# Reading side-chain swaps in a nanobody against TruD

The starting design is a nanobody modelled against a patch of helices and loops on the TRUD domain of tRNA pseudouridine synthase D from Legionella pneumophila.

Target: GVPNYFGEQRFGRDGGNLIKAEEILVQGRKVKDRFLKGMYFSAARSWLYNLILSRRVKESSWNLPLLGDVIQLVGSNSIFVNDKSLDEQLLQRIGEKDVSPASPLPGRSKNLVKGTALQIINEVYAEWSAWLDGLEKNGLEEAWRANILY

Starting nanobody: EVQLVESGGGLVQPGGSLTLSCAASGFTFSRFIMAWYRQAPGKKRELVALILEGGDTNYMDSVKGRFTISRDNAKNSVYLQMNSLRAEDTAVYYCAAIYTSDDINGDDTYYWGQGTLVTVSS

Co-folded model of the target and the binder:
């Protein structure tokens, strides 16, 4: 498998979708069409997911079940939280393409992720608090995307 | 003068296909978000599909997998390929061009075509 990044088209040529997302989330731009607004919010959430996944790739942990990781069942929206550091059964399930560690698409938190996984997420989020606040204010709920593209 | 001219509407049987076209003039086409809206008798105008300046698309749920929006910036044109047509797709279809204001406090500008009628009937 490979790291499950969103591609550049999501962000627009030269990051234009991210510029619009910033204007809406932080600077108060009003966008009347909710489908258009949703596309800009999706760009912002995808960007933050990519930053978290990139951090996991840099640390060689994107395909390993860290303590506190949210784990997603392949082909499903079903998730659970990993509560063990060296879970051989979970590693085997990842190798069998049954599950994947997951990273957040930001929104209002359900406080699922914990431990080492949460620490990595919070380090990324530290520079993006205005976007996180804006996403919550606009009613976005935290969601999960699998780290591994099988 | 800004103009949007739709074509390709007509009568088609259920399960059939049509391609709608919209030719644009009087503005810098590549700077605009393009969209198709539709209005059925007695209903409010609703978004069907849109395509951003950079090509990213979005669709209403009922047309996903059946309709495809595309744009050709060299021809200043936007298209809606409609496949597997159903009676509920019967409507006047409108091309729209949307320019997002450079001023964060400014209003976005919408331009509309005159509409083209699509009737899906046996």

All structures and binding effects here come from computation, not experiment. Numbering is sequential along each chain, without an antibody scheme.

The binder's CDR2 gathers Leu50, Leu52, Asp56 and Asn58 around target Met39, while binder Ile33 and Leu47 meet target Leu36 and Phe35, respectively. CDR3 covers a polar patch formed by target Lys20, Glu23, Gln27 and Arg29. Each trial alters the parent, meaning the best design so far.

## Trial 1: L52F

Problem: What does an aromatic ring do at binder position 52?

Solution: L52F is expected to reduce affinity. Leu52 rests against target Met39, and the variant cannot be placed reliably. The rigid ring may fit poorly where leucine sits.

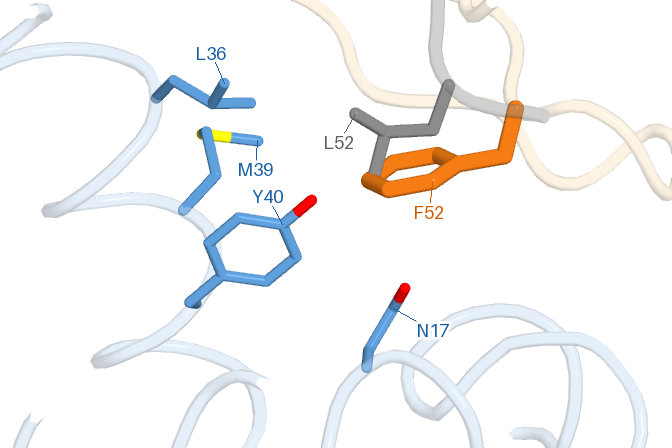
L52F near target Met39 and Tyr40, with the old side chain gray, the new one orange and target residues blue. In every panel, a dashed line is a polar contact in that particular model; the description keeps to bonds found in a majority of the models.

## Trial 2: D56F+N58M+I104K

Problem: What if CDR2 becomes greasier while CDR3 gains a lysine?

Solution: D56F+N58M+I104K is predicted to be harmful. In the parent, Asp56 and Asn58 touch target Met39, and Ile104 lies against target Glu23, Gln27 and Arg29. No dependable structure emerges to separate the effects.

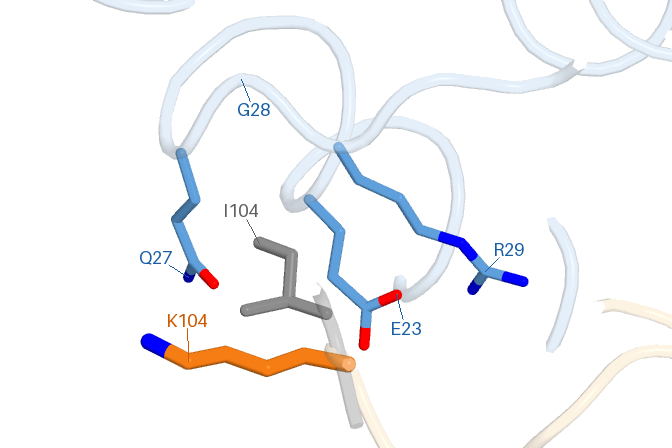
I104K beside target Glu23, Gln27 and Arg29.

## Trial 3: N58M

Problem: How does the methionine fare alone?

Solution: N58M is expected to hurt. It replaces a small amide touching target Met39 with a longer, nonpolar chain. The resulting placement is uncertain, leaving the loss unexplained.

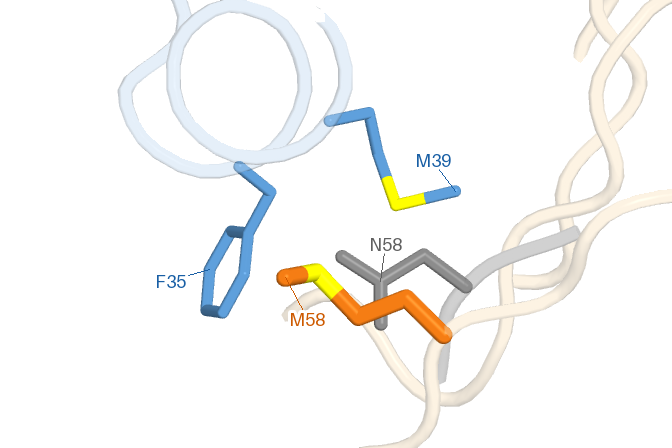
N58M with target Phe35 and Met39.

## Trial 4: I33V+L50G+I104P

Problem: What follows from shrinking a hydrophobic residue in each CDR?

Solution: With I33V+L50G+I104P, the modelled interface deteriorates. The parent's Ile33 meets target Leu36, its Leu50 meets target Met39, and its Ile104 covers the polar patch. Lost packing is plausible, but no clear binding mode confirms it.

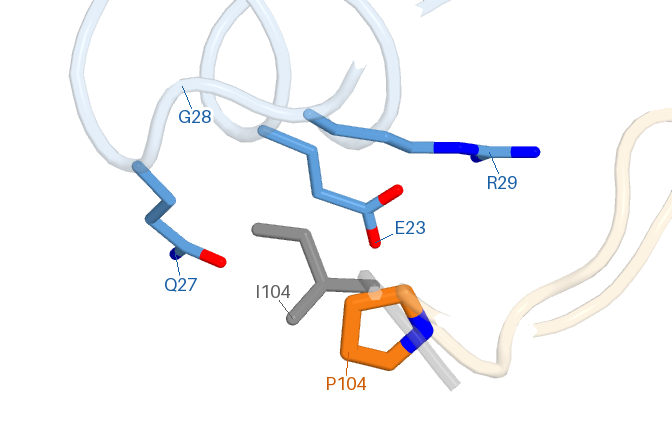
I104P near target Glu23, Gln27 and Arg29.

## Trial 5: T100V

Problem: Does the hydroxyl of binder Thr100 matter?

Solution: T100V is expected to enhance affinity, and the variant becomes the parent. Valine substitutes a methyl for the hydroxyl and still leans on target Lys20, perhaps suiting lysine's hydrocarbon stem better. Binder Leu50 also gains contact with target Leu36, and binder Asp56 with target Arg10.

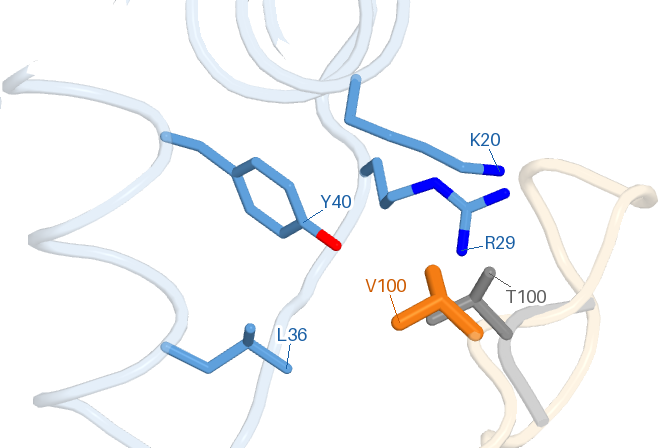
T100V among target Lys20, Arg29, Leu36 and Tyr40.

## Trial 6: T57P+I104P

Problem: How do CDR2 and CDR3 respond to a proline each?

Solution: T57P+I104P is predicted to be very harmful. Binder Thr57 only grazes target Met39, whereas binder Ile104 sits against the polar patch. Proline restricts the backbone and could reshape either loop, though the new geometry is unreliable.

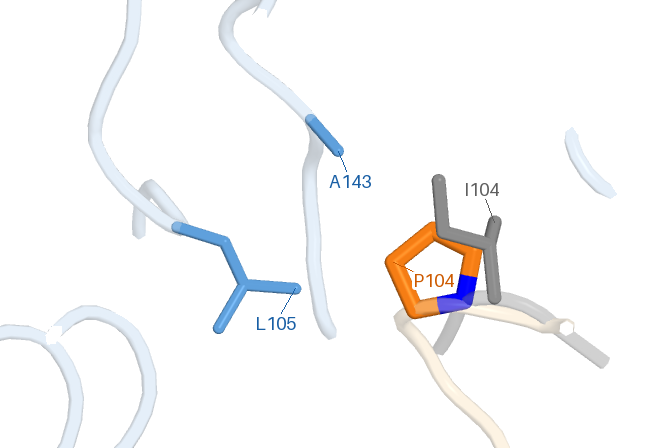
I104P, with the old binder laid onto the new pose, near target Leu105 and Ala143.

## Trial 7: I104P

Problem: What does the CDR3 proline do by itself?

Solution: I104P alone is expected to reduce affinity sharply. The binder again finds no convincing position. It probably needs isoleucine's contact with target Glu23, Gln27 and Arg29, a backbone shape that proline forbids, or both.

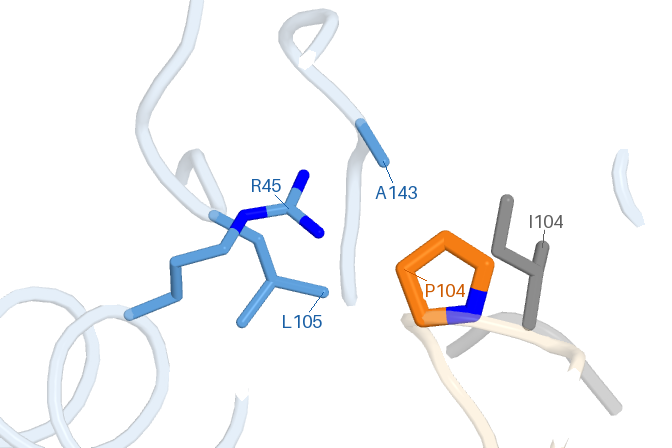
I104P, with the old binder overlaid on the new pose, near target Arg45, Leu105 and Ala143.

## Trial 8: D56F

Problem: What happens when binder Asp56 trades its charge for a ring?

Solution: D56F is predicted to be harmless but no real gain, so the parent stays. Aspartate forms a salt bridge with target Arg10, while phenylalanine lies against target Arg10, Met39 and Ser42. Binder Leu50 and Asn58 reach target Phe35, but the binder's Gly55 backbone loses its hydrogen bond to target Gln9. Added packing seems to offset lost polar bonds.

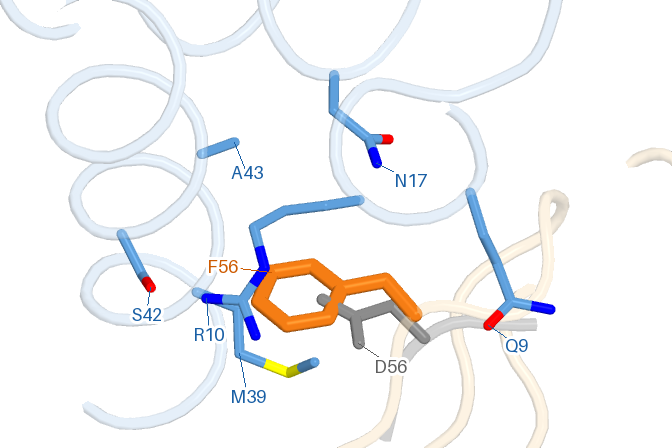
D56F among target Gln9, Arg10, Met39 and Ser42.

## Trial 9: I33V+D56F+D108E

Problem: How does that ring fare alongside a shorter residue 33 and a longer residue 108?

Solution: The modelled interface improves greatly with I33V+D56F+D108E, and all three swaps carry forward. Val33 keeps the contact with target Leu36, and Phe56 again meets target Arg10, Met39 and Ser42. Where Asp108 pairs with target Arg29, Glu108 instead touches target Val31 and hydrogen-bonds to the backbone of target Lys32. Binder Leu52 also gains target Asn17 and Tyr40. Glutamate's extra reach may matter, but no trial isolates it.

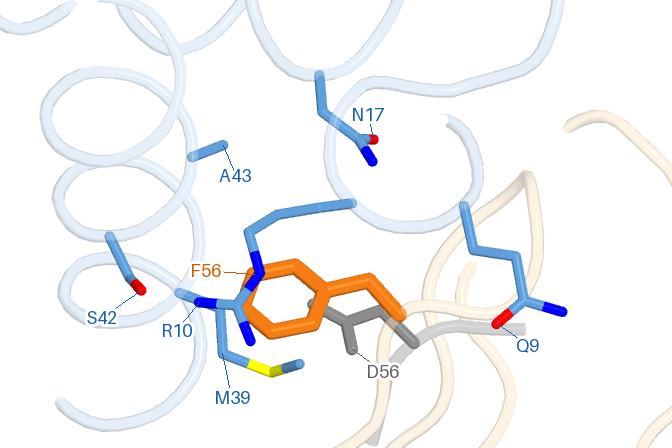
D56F with target Arg10, Asn17, Met39 and Ser42.

## Trial 10: L50G+N58M

Problem: What if one CDR2 side chain disappears while another grows?

Solution: L50G+N58M is expected to hurt. Leu50 contacts target Phe35, Leu36 and Met39, a surface that glycine hardly reaches. Met58 adds target Phe35 and Gly38, but perhaps cannot make up for the gap. Binder Glu108 also exchanges its bond to the target Lys32 backbone for a salt bridge with target Arg29.

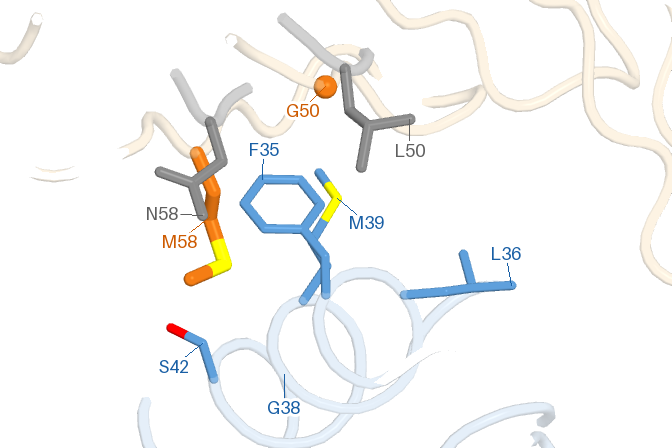
L50G+N58M beside target Phe35, Leu36, Gly38 and Met39.

## Trial 11: F56V

Problem: How does a smaller hydrophobic residue serve at binder position 56?

Solution: F56V is expected to reduce affinity greatly, and no trustworthy complex results. Valine is probably too short to span target Arg10, Met39 and Ser42 as the ring does, and it lacks aspartate's compensating charge.

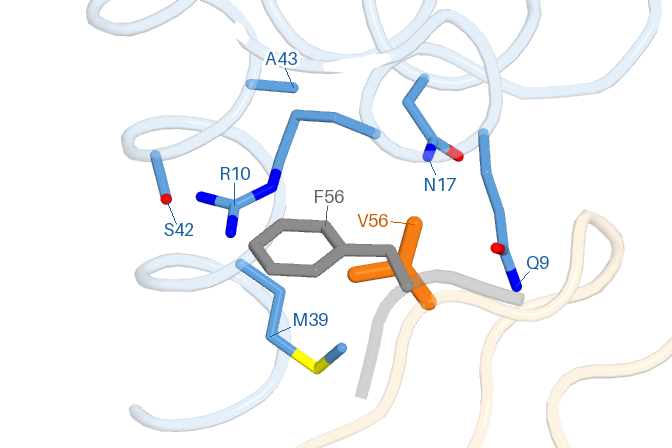
F56V near target Arg10, Met39 and Ser42.

## Trial 12: E53Q+F56M+G106W

Problem: What comes of neutralizing an acid, replacing the ring and enlarging a glycine?

Solution: E53Q+F56M+G106W is predicted to be strongly harmful. The parent's Glu53 and Gly106 make backbone hydrogen bonds to target Asn17 and Arg29, respectively. Tryptophan might distort CDR3, and methionine lacks the flat face of Phe56, but the model is too uncertain to assign blame.

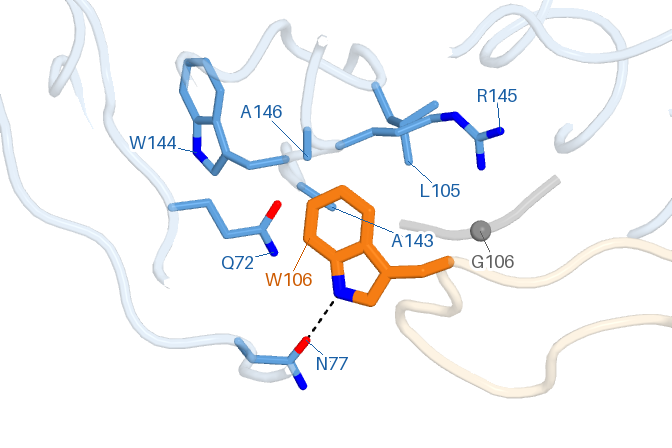
G106W, with the old binder laid onto the new pose, near target Gln72, Asn77 and Trp144.

## Trial 13: T57P+I104F

Problem: How does a CDR2 proline combine with a CDR3 phenylalanine?

Solution: Under T57P+I104F, the modelled interface deteriorates. Pro57 only brushes the target. Phe104 keeps isoleucine's partners and adds a backbone hydrogen bond with target Lys30. Binder Glu53 replaces binder Asp102 in a salt bridge to target Lys20, and binder Asp103 loses its backbone bond to target Arg29. These mixed changes do not clearly explain the result.

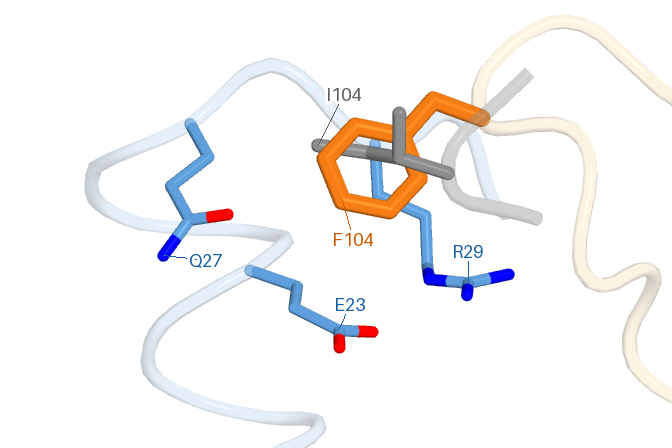
I104F against target Glu23, Gln27 and Arg29.

## Trial 14: G54T+G55Q+D103E

Problem: What if two binder glycines gain side chains and an acid lengthens?

Solution: G54T+G55Q+D103E is expected to hurt badly, with no settled placement. Both glycines skim target Gln9, and the Asp103 backbone bonds to target Arg29. The CDR2 turn may need glycine's flexibility, although these swaps are not tested separately.

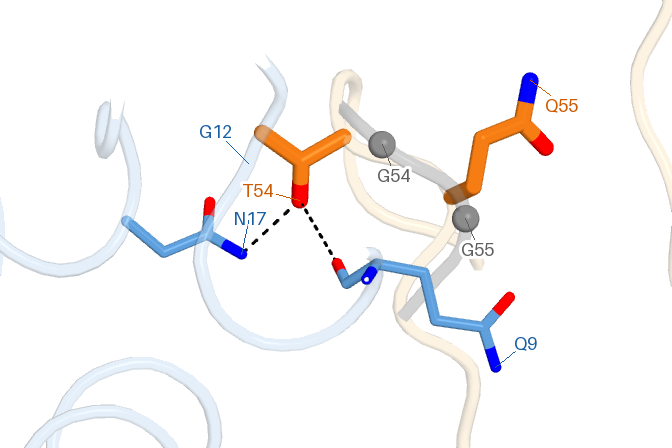
G54T+G55Q near target Gln9, Gly12 and Asn17.

## Trial 15: R31S+E108P

Problem: What is the effect of removing a charge from both CDR1 and CDR3?

Solution: R31S+E108P is predicted to be highly harmful, and its bound structure is doubtful. Binder Arg31 has no steady partner, while binder Glu108 holds the target loop at Val31 and Lys32. That makes the proline the likelier cause, though unproven.

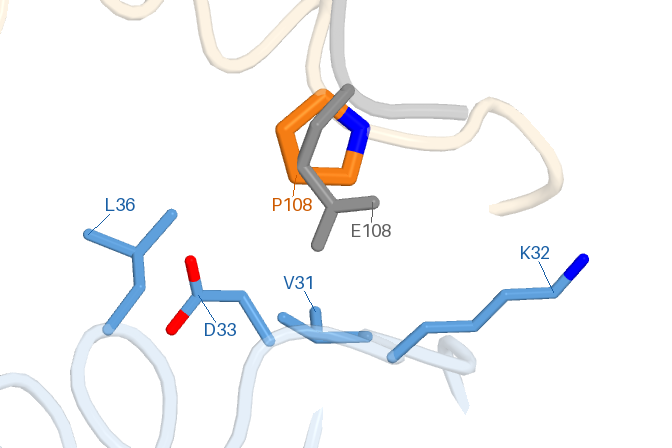
E108P beside target Val31, Lys32 and Asp33.

## Trial 16: T57P+N58M

Problem: How do proline and methionine behave as CDR2 neighbours?

Solution: T57P+N58M is expected to help, and both swaps are kept. Met58 retains asparagine's contact with target Met39 and adds target Phe35, while Pro57, like threonine, makes only glancing contact. Binder Gly55 regains its backbone bond to target Gln9, and binder Met60 reaches target Phe35. Since N58M alone is predicted to hurt the starting design, its value seems to depend on context, perhaps a loop stiffened by proline.

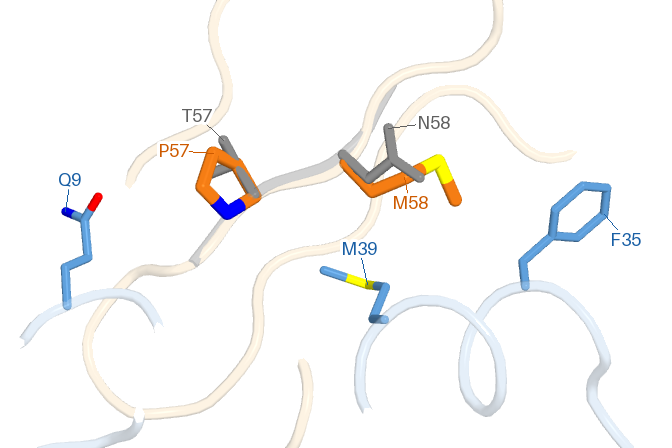
T57P+N58M with target Gln9, Phe35 and Met39.

## The resulting design and the target's preferences

The best design carries I33V+D56F+T57P+N58M+T100V+D108E. It is predicted to bind far better than the start, with moderate confidence in the modelled interface.

Final nanobody: EVQLVESGGGLVQPGGSLTLSCAASGFTFSRFVMAWYRQAPGKKRELVALILEGGFPMYMDSVKGRFTISRDNAKNSVYLQMNSLRAEDTAVYYCAAIYVSDDINGDETYYWGQGTLVTVSS

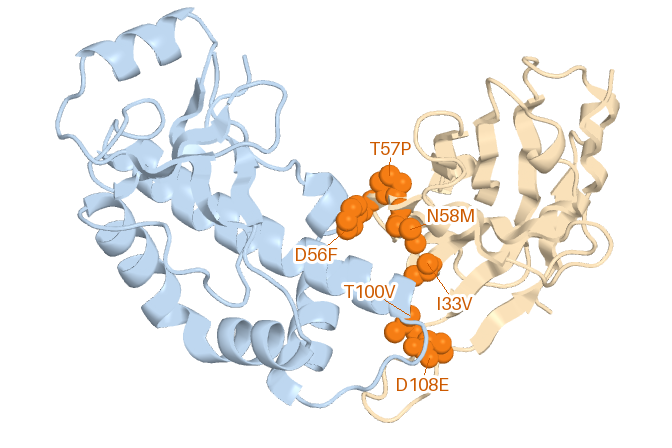
The final complex, with the target pale blue, the binder pale orange and side chains that differ from the start as orange spheres.

The predictions favor hydrophobic cover over target Phe35, Leu36 and Met39, supplied by binder Val33, Leu47, Leu50, Leu52, Phe56 and Met60, with Met58 accompanied by Pro57. In CDR3, they favor valine at 100 against target Lys20, isoleucine at 104 across the polar patch and, in the combination tried, glutamate at 108 reaching the target Lys32 backbone.

They disfavor phenylalanine at binder position 52, valine at 56 and proline at 104. Combinations that strip Leu50, enlarge the glycines at 54, 55 or 106, or put proline at 108 also fare poorly, although their individual effects remain unresolved.